The target is a histidine-containing phosphotransfer protein from Pentapetalae, or possibly one domain of it.

Target sequence: MLGFGADLLWADMNRLLAFLFHQGVLDEQFLQLQQLQDEASPNFVSEVVNIYFHESEKLLTNLRGLLMEREYKKMGIHLNQFMGSSSSIGAKRVTNVCVAFRAATDQSNRAGCLRALEMLEHEYCYLKNKLHELFQIEQQRALVAGVRYPV

Starting nanobody, numbered sequentially along the chain: DVQLVESGGGLVQPGGSLRLSCAASGRFLSVLNTGWFRQAPGKEREFVVAIDGDGSTYDAVSLEGRFTISRDNAKNTVYLQINSLRPEDTAVYYCASQFGMGGYYGLPEESFAYWGQGTLVTVSS

All structures and outcomes below are computational predictions, and none has been checked by experiment.

## Variant 1: A113P

The A113P mutation in CDR3 is predicted to stabilize the complex greatly. Binder Ala113 only grazes the target's Glu55 and Gln81, whereas proline rests against Gln81. Its ring adds nonpolar surface and restricts the backbone, which may hold the loop in a shape that suits the target. This variant becomes the template for subsequent mutations.

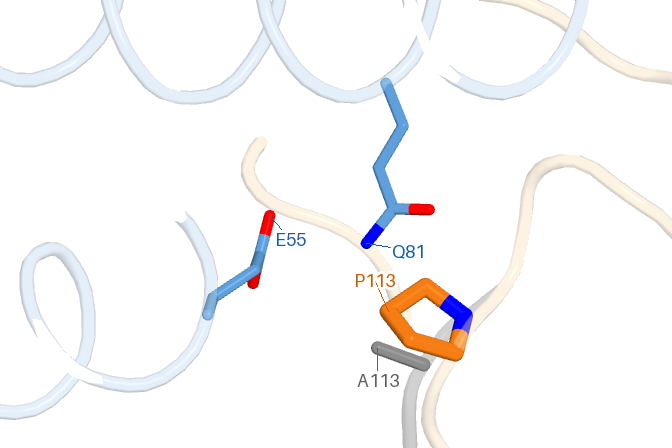
A113P beside target Glu55 and Gln81, with the old side chain gray, the new one orange and target residues blue. Here and below, any dashes link polar atoms that lie close in one sampled model; the text goes by what most predictions agree on, which may be fewer bonds.

## Variant 2: F99S and G102H

With F99S and G102H, both in CDR3, the design ranks far worse. In the template, binder Phe99 lies against target Val48, Ile51, Tyr52, Glu55 and Ser85, while Gly102 has no consistent partner. The variant cannot be placed reliably on the target. Serine is probably too small and polar to cover this largely hydrophobic patch, though the histidine may also contribute. Neither mutation is kept.

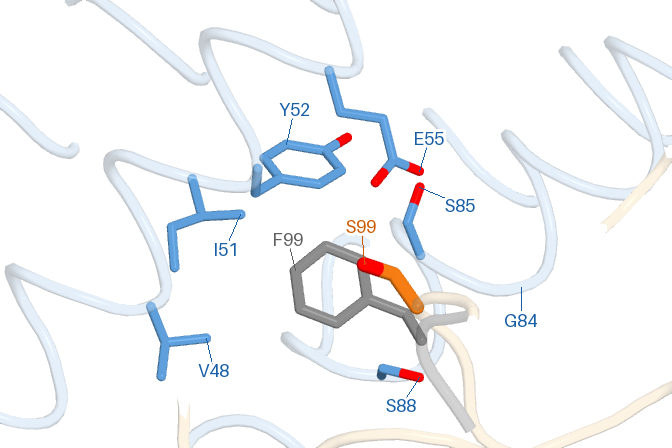
F99S overlaid on the template's pose, with target Val48, Ile51, Tyr52, Glu55 and Ser85.

## Variant 3: V31W and P113Y

Combining V31W in CDR1 with P113Y in CDR3 is expected to reduce affinity sharply. Binder Val31 and Pro113 had contacted target Phe44 and Gln81, respectively, but the variant has no dependable binding geometry. Either bulky ring could crowd a site that suited a compact residue, and their effects cannot be separated. The template is unchanged.

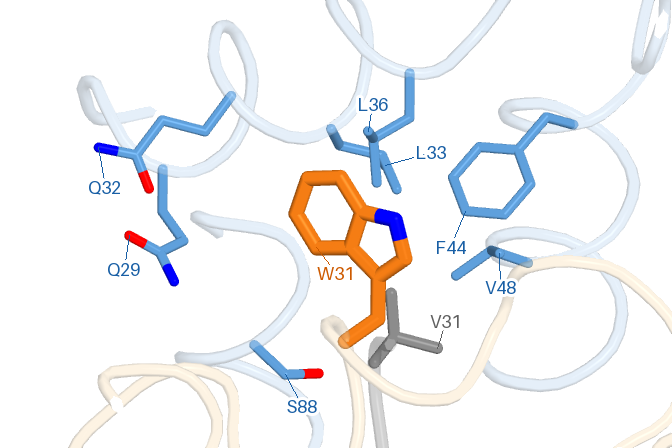
V31W with target Leu33, Leu36, Phe44 and Val48.

## Variant 4: R27V and F28R

The CDR1 pair R27V and F28R comes out far behind in the prediction. Binder Arg27 had hydrogen-bonded to Ser41 in a target loop, and Phe28 had covered target Phe44, Glu47, Val48 and Ile51. The variant's placement is uncertain. Valine cannot form that side-chain bond, and arginine brings a charge to a mostly nonpolar surface, so either change could be responsible. Both are discarded.

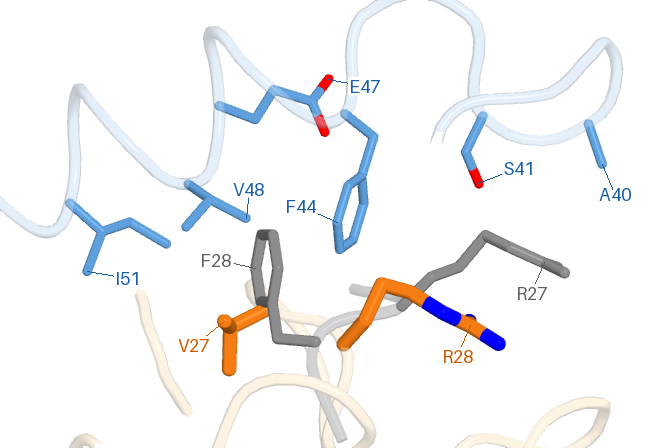
R27V and F28R overlaid on the template's pose, with target Ser41, Phe44, Glu47, Val48 and Ile51.

## Variant 5: F99I and P113T

F99I together with P113T underperforms badly in silico. Binder Ile99 retains most of the phenylalanine's partners and gains a backbone hydrogen bond to target Glu55, but no longer reaches Val48. Thr113 trades contact with target Gln81 for a hydrogen bond to Glu55.

Elsewhere, binder Tyr114 meets target Ile51 but loses its bond to Glu55, Gly100 loses its bond to target Ser88, and Met101 leaves target Gln29. The new bonds apparently cannot make up for the altered CDR3 fit, and the template stays.

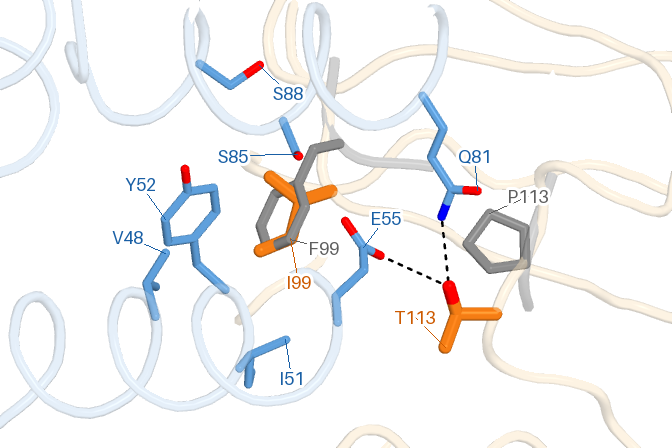
F99I and P113T with target Val48, Ile51, Tyr52, Glu55 and Gln81.

## Variant 6: V31L and G102W

Introducing V31L and G102W is predicted to destabilize the complex severely. Locally, both add contacts: binder Leu31 reaches target Leu36 and Val48 as well as Phe44, and the previously unengaged position 102 now touches and hydrogen-bonds to target Ser87. However, binder Phe99 loses target Val48 and Tyr52, and Phe28 loses target Glu47. The added bulk may push these aromatic residues out of place. The pair is dropped.

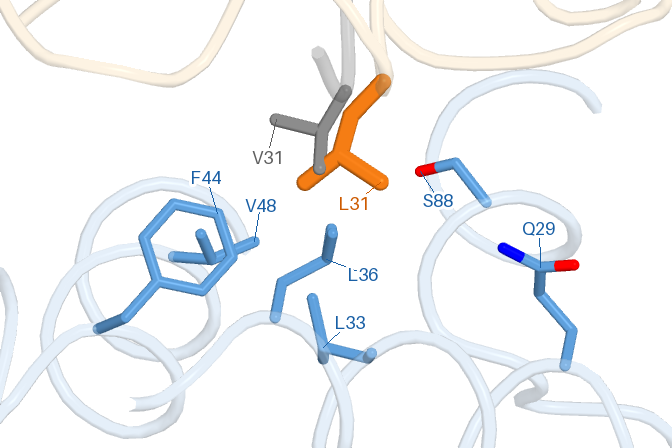
V31L with target Leu36, Phe44 and Val48.

## Variant 7: D52E and P113S

The variant carrying D52E in CDR2 and P113S ranks worse. Binder position 52 stays clear of the target with either acid. Ser113 hydrogen-bonds to target Glu55 instead of resting on Gln81, and binder Met101 gains target Gln32, Leu33 and Leu36. As with threonine, a hydroxyl seems a poor exchange for the proline ring, although an indirect effect of D52E cannot be excluded. Neither is retained.

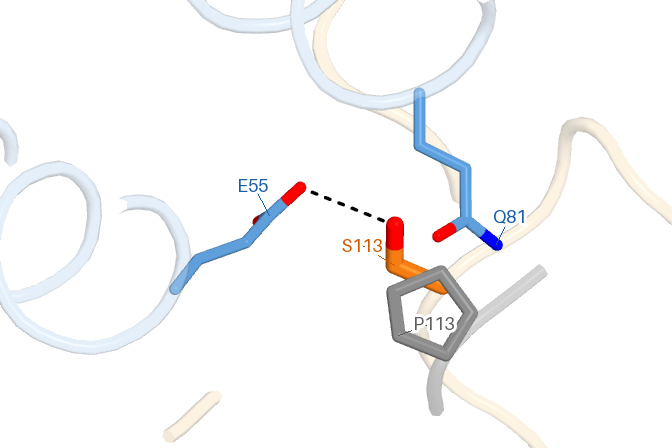
P113S with target Glu55 and Gln81.

## Variant 8: F99Y

F99Y alone is expected to reduce affinity greatly. Binder Phe99 fits among target Val48, Ile51, Tyr52, Glu55 and Ser85, yet adding a hydroxyl leaves the nanobody without a reliable position. The site may lack room or a hydrogen-bond partner for that group. With the serine and isoleucine variants, this suggests a preference for phenylalanine's particular shape and nonpolar tip. The template keeps Phe99.

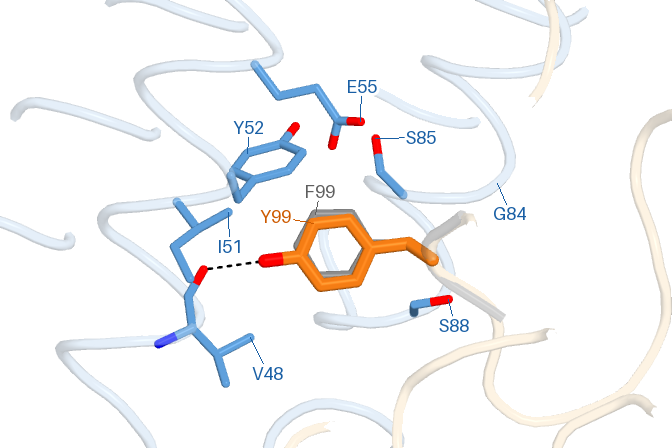
F99Y with target Val48, Ile51, Tyr52, Glu55 and Ser85.

## Variant 9: M101K and Y104W

Two CDR3 mutations, M101K and Y104W, come out behind in the prediction. Binder Lys101 preserves methionine's contact with target Gln29 and the backbone bond to Ser88, but no longer nestles against that serine. Trp104 gives up the tyrosine's contact with target Met83. Binder Val31 and Phe99 also lose target Phe44 and Tyr52, respectively. Poorer packing plausibly explains the result, and both mutations are set aside.

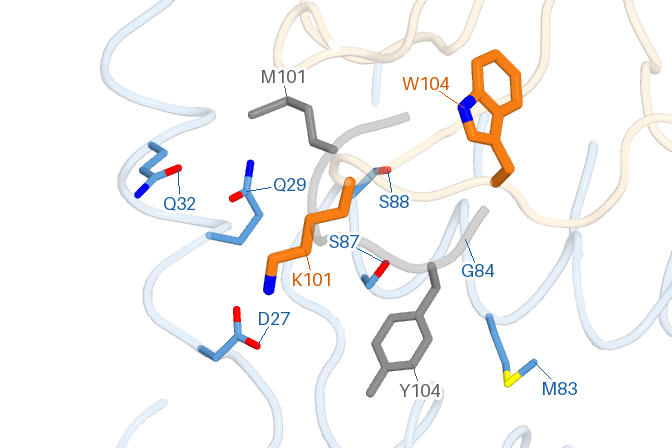
M101K and Y104W with target Gln29, Met83 and Ser88.

## Variant 10: P108S and S111D

P108S with S111D, both in CDR3, outperforms the template in silico. Binder position 108 has no regular target partner before or after. Ser111 had brushed target Ile77, whereas Asp111 lightly touches Asn80 and Gln81, polar neighbors that may suit it better. Binder Glu110 gains a backbone hydrogen bond to target Gln81, while Gly100 loses its own to target Ser88. A small loop rearrangement could underlie the gain, but the contacts do not settle this. Both mutations enter the template.

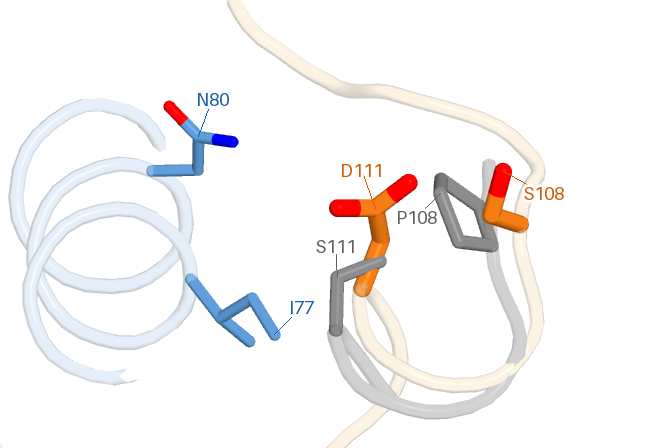
P108S and S111D with target Ile77 and Asn80.

## Variant 11: L32F and N33I

Adding L32F and N33I in CDR1 is expected to enhance affinity. Neither original residue engages the target consistently; afterwards, binder Phe32 just reaches target Ile51 and Ile33 remains uninvolved. Binder Gly100 recovers its bond to target Ser88 and Tyr114 settles against target Glu55. Meanwhile, binder Phe28 loses target Glu47 and Val48, and Glu110 loses its bond to target Gln81.

The benefit may be indirect, with the hydrophobic pair supporting the binding loops. This variant becomes the template.

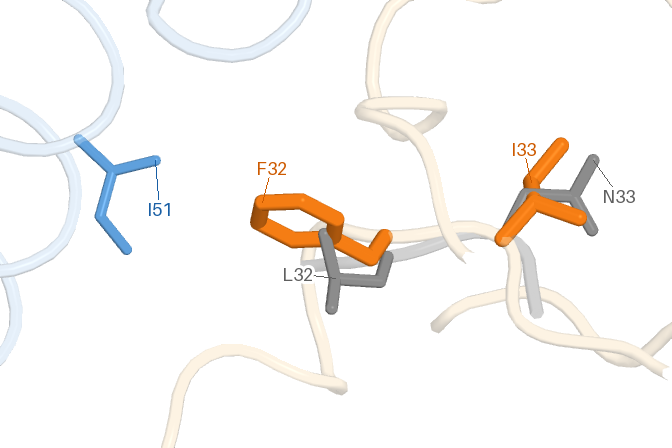
L32F and N33I with target Ile51.

## Variant 12: S30D and F32I

S30D and F32I in CDR1 rank far worse. Binder Ser30 had skimmed target Leu36 and Phe44, whereas Asp30 presses against Leu36, a poor neighbor for a charge. Ile32 loses the faint contact with target Ile51. Binder Phe28 regains target Val48, but Val2, Val31 and Phe99 lose target Ile51, Val48 and Tyr52, respectively. The charge, the missing ring or both may unsettle this hydrophobic cluster. The template is retained.

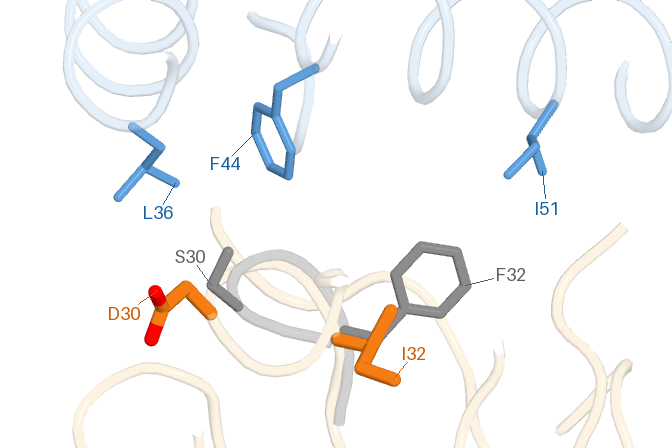
S30D and F32I with target Leu36, Phe44 and Ile51.

## Variant 13: G102R and E110D

The CDR3 combination of G102R and E110D ranks about level with the template. Binder Gly102 had a backbone bond to target Ser88, while Arg102 bonds to Gln29 instead. Position 110 touches target Ile77 with either acid. Binder Tyr105 gains target Asn80, Met83 and Gly84, as Met101 loses target Gln29, Gln32 and Leu36. These exchanges appear to cancel, and neither mutation is adopted.

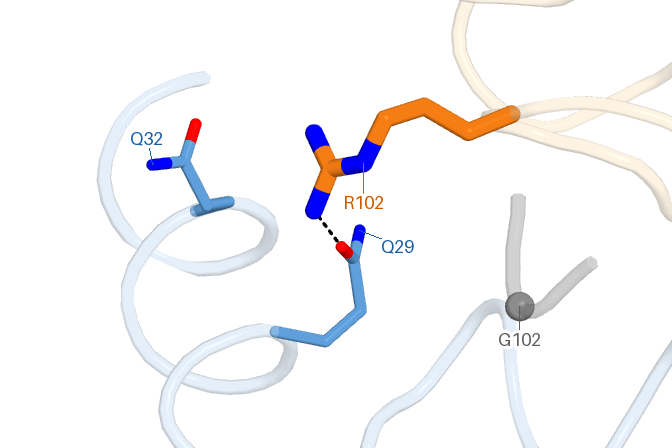
G102R with target Gln29 and Gln32, the template binder overlaid on the new pose.

## Variant 14: G102R

On its own, G102R leaves predicted affinity essentially unchanged. Binder Arg102 again forgoes the bond to target Ser88, and here only grazes Gln29. Binder Tyr105 picks up target Asn80, Met83 and Gly84, while Tyr104 releases target Met83, Ser87 and Thr95. One tyrosine seems to compensate for the other. Comparison with the preceding variant suggests that E110D also matters little. Gly102 remains in the template.

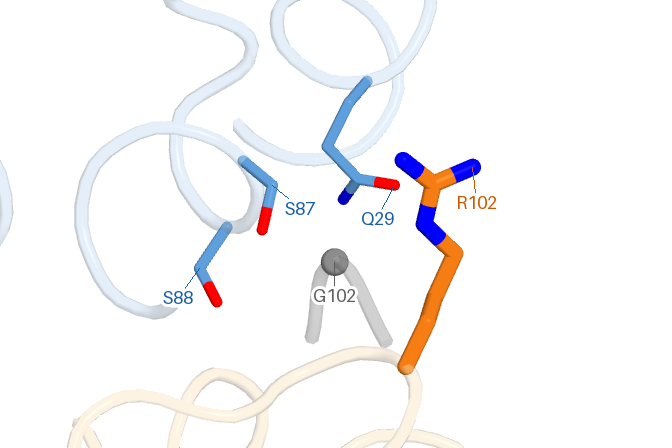
G102R with target Gln29, Ser87 and Ser88.

## Variant 15: R27L and P113R

Pairing R27L with P113R is predicted to destabilize the complex markedly. Binder Arg27 had lain against and hydrogen-bonded to target Ser41, whereas leucine merely brushes Ile51. Arg113 replaces proline's packing against target Gln81 with a hydrogen bond and reaches Leu59. Binder Phe28 gains target Phe44, Glu47 and Val48, but Val2 loses target Ile51 and Tyr104 loses target Ser87 and Thr95. Losing the Ser41 bond, proline's rigidity or both may outweigh the additions. The pair is not carried forward.

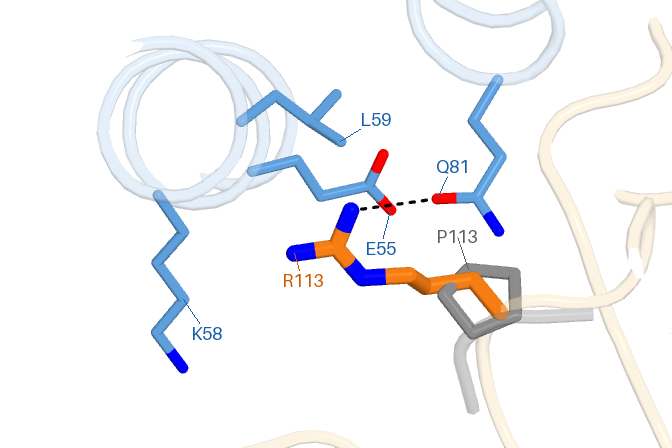
P113R with target Glu55, Lys58, Leu59 and Gln81.

## Variant 16: M101Y

M101Y comes out roughly even in the prediction. Like methionine, binder Tyr101 contacts target Gln29, Gln32, Leu36 and Ser88 and keeps the backbone bond to Ser88. It adds a backbone bond to Gln29, while binder Tyr104 loses target Thr95. This site appears to accept either large, uncharged side chain, and the template keeps methionine.

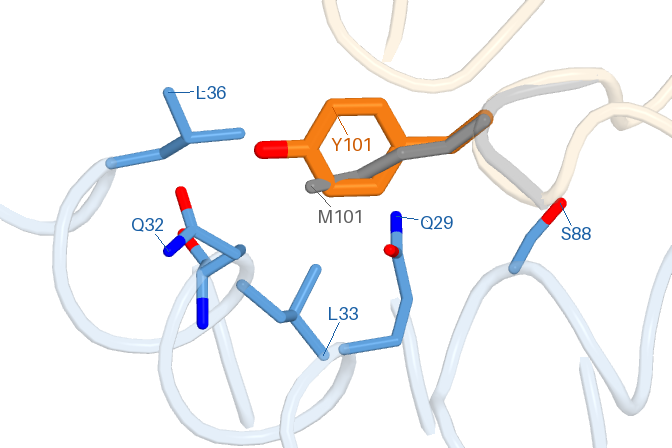
M101Y with target Gln29, Gln32, Leu36 and Ser88.

## Variant 17: F28Y and F32W

F28Y with F32W in CDR1 underperforms in silico. Binder position 28 still lies against target Ile51, and position 32 still touches it only lightly, so the contacts do not explain the decline. Larger, more polar rings may simply suit this nonpolar surface less well. Neither mutation is kept.

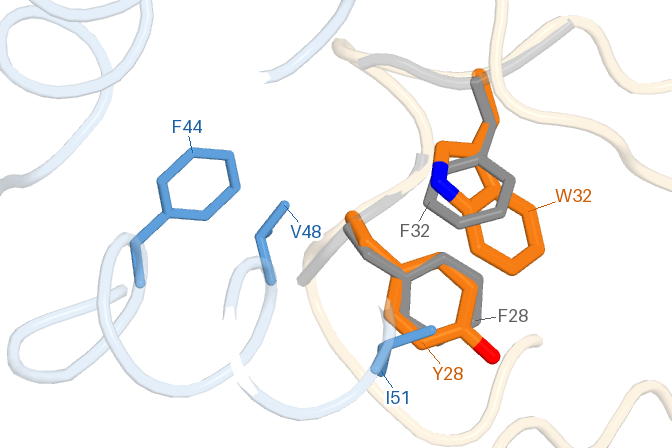
F28Y and F32W with target Phe44, Val48 and Ile51.

## Final design and target preferences

The best design overall is variant 11, which carries L32F, N33I, P108S, S111D and A113P. It ranks far better than the starting nanobody, and its interface is predicted with confidence.

Final sequence: DVQLVESGGGLVQPGGSLRLSCAASGRFLSVFITGWFRQAPGKEREFVVAIDGDGSTYDAVSLEGRFTISRDNAKNTVYLQINSLRPEDTAVYYCASQFGMGGYYGLSEEDFPYWGQGTLVTVSS

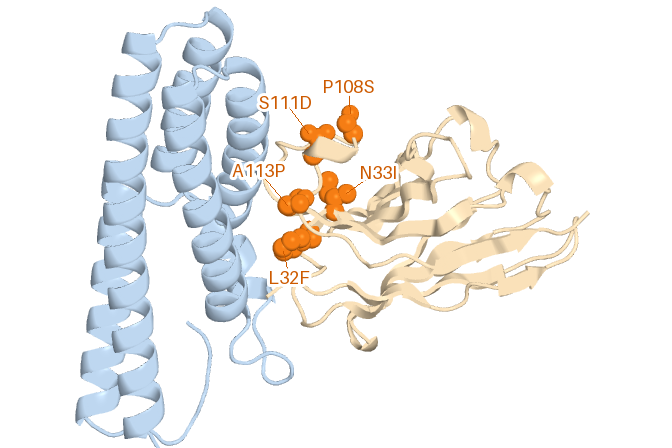
The final complex, with the target pale blue, the binder pale orange and side chains that differ from the start as orange spheres.

The predictions favor close nonpolar coverage of the target's helical patch at Phe44, Val48, Ile51 and Tyr52. Binder Phe99 is central, supported by Phe28, a compact Val31 and framework Val2. Nearby, the binder's Phe32 and Ile33 help as a pair. At the margins, they favor binder Arg27 hydrogen-bonding to target Ser41, Tyr114 bonding to target Glu55, and proline at 113 against target Gln81, the only gain traced to a single mutation.

In the model, the backbone of binder residues 100 to 102 bonds to target Ser88. Methionine or tyrosine at 101 covers target Gln29, Gln32 and Leu36, and position 102 tolerates arginine. Binder Tyr104 spans target Met83, Ser87, Thr95 and Val99, while Glu110 meets target Ile77 and Ser108 and Asp111 together suit the loop.

The predictions argue most directly against tyrosine at binder position 99. Paired mutations also caution against other replacements of Phe99, Arg27 or Pro113, extra bulk at 31, and charges at 28 or 30. Additional contacts or hydrogen bonds offer little predicted benefit when they come at the expense of the existing hydrophobic fit.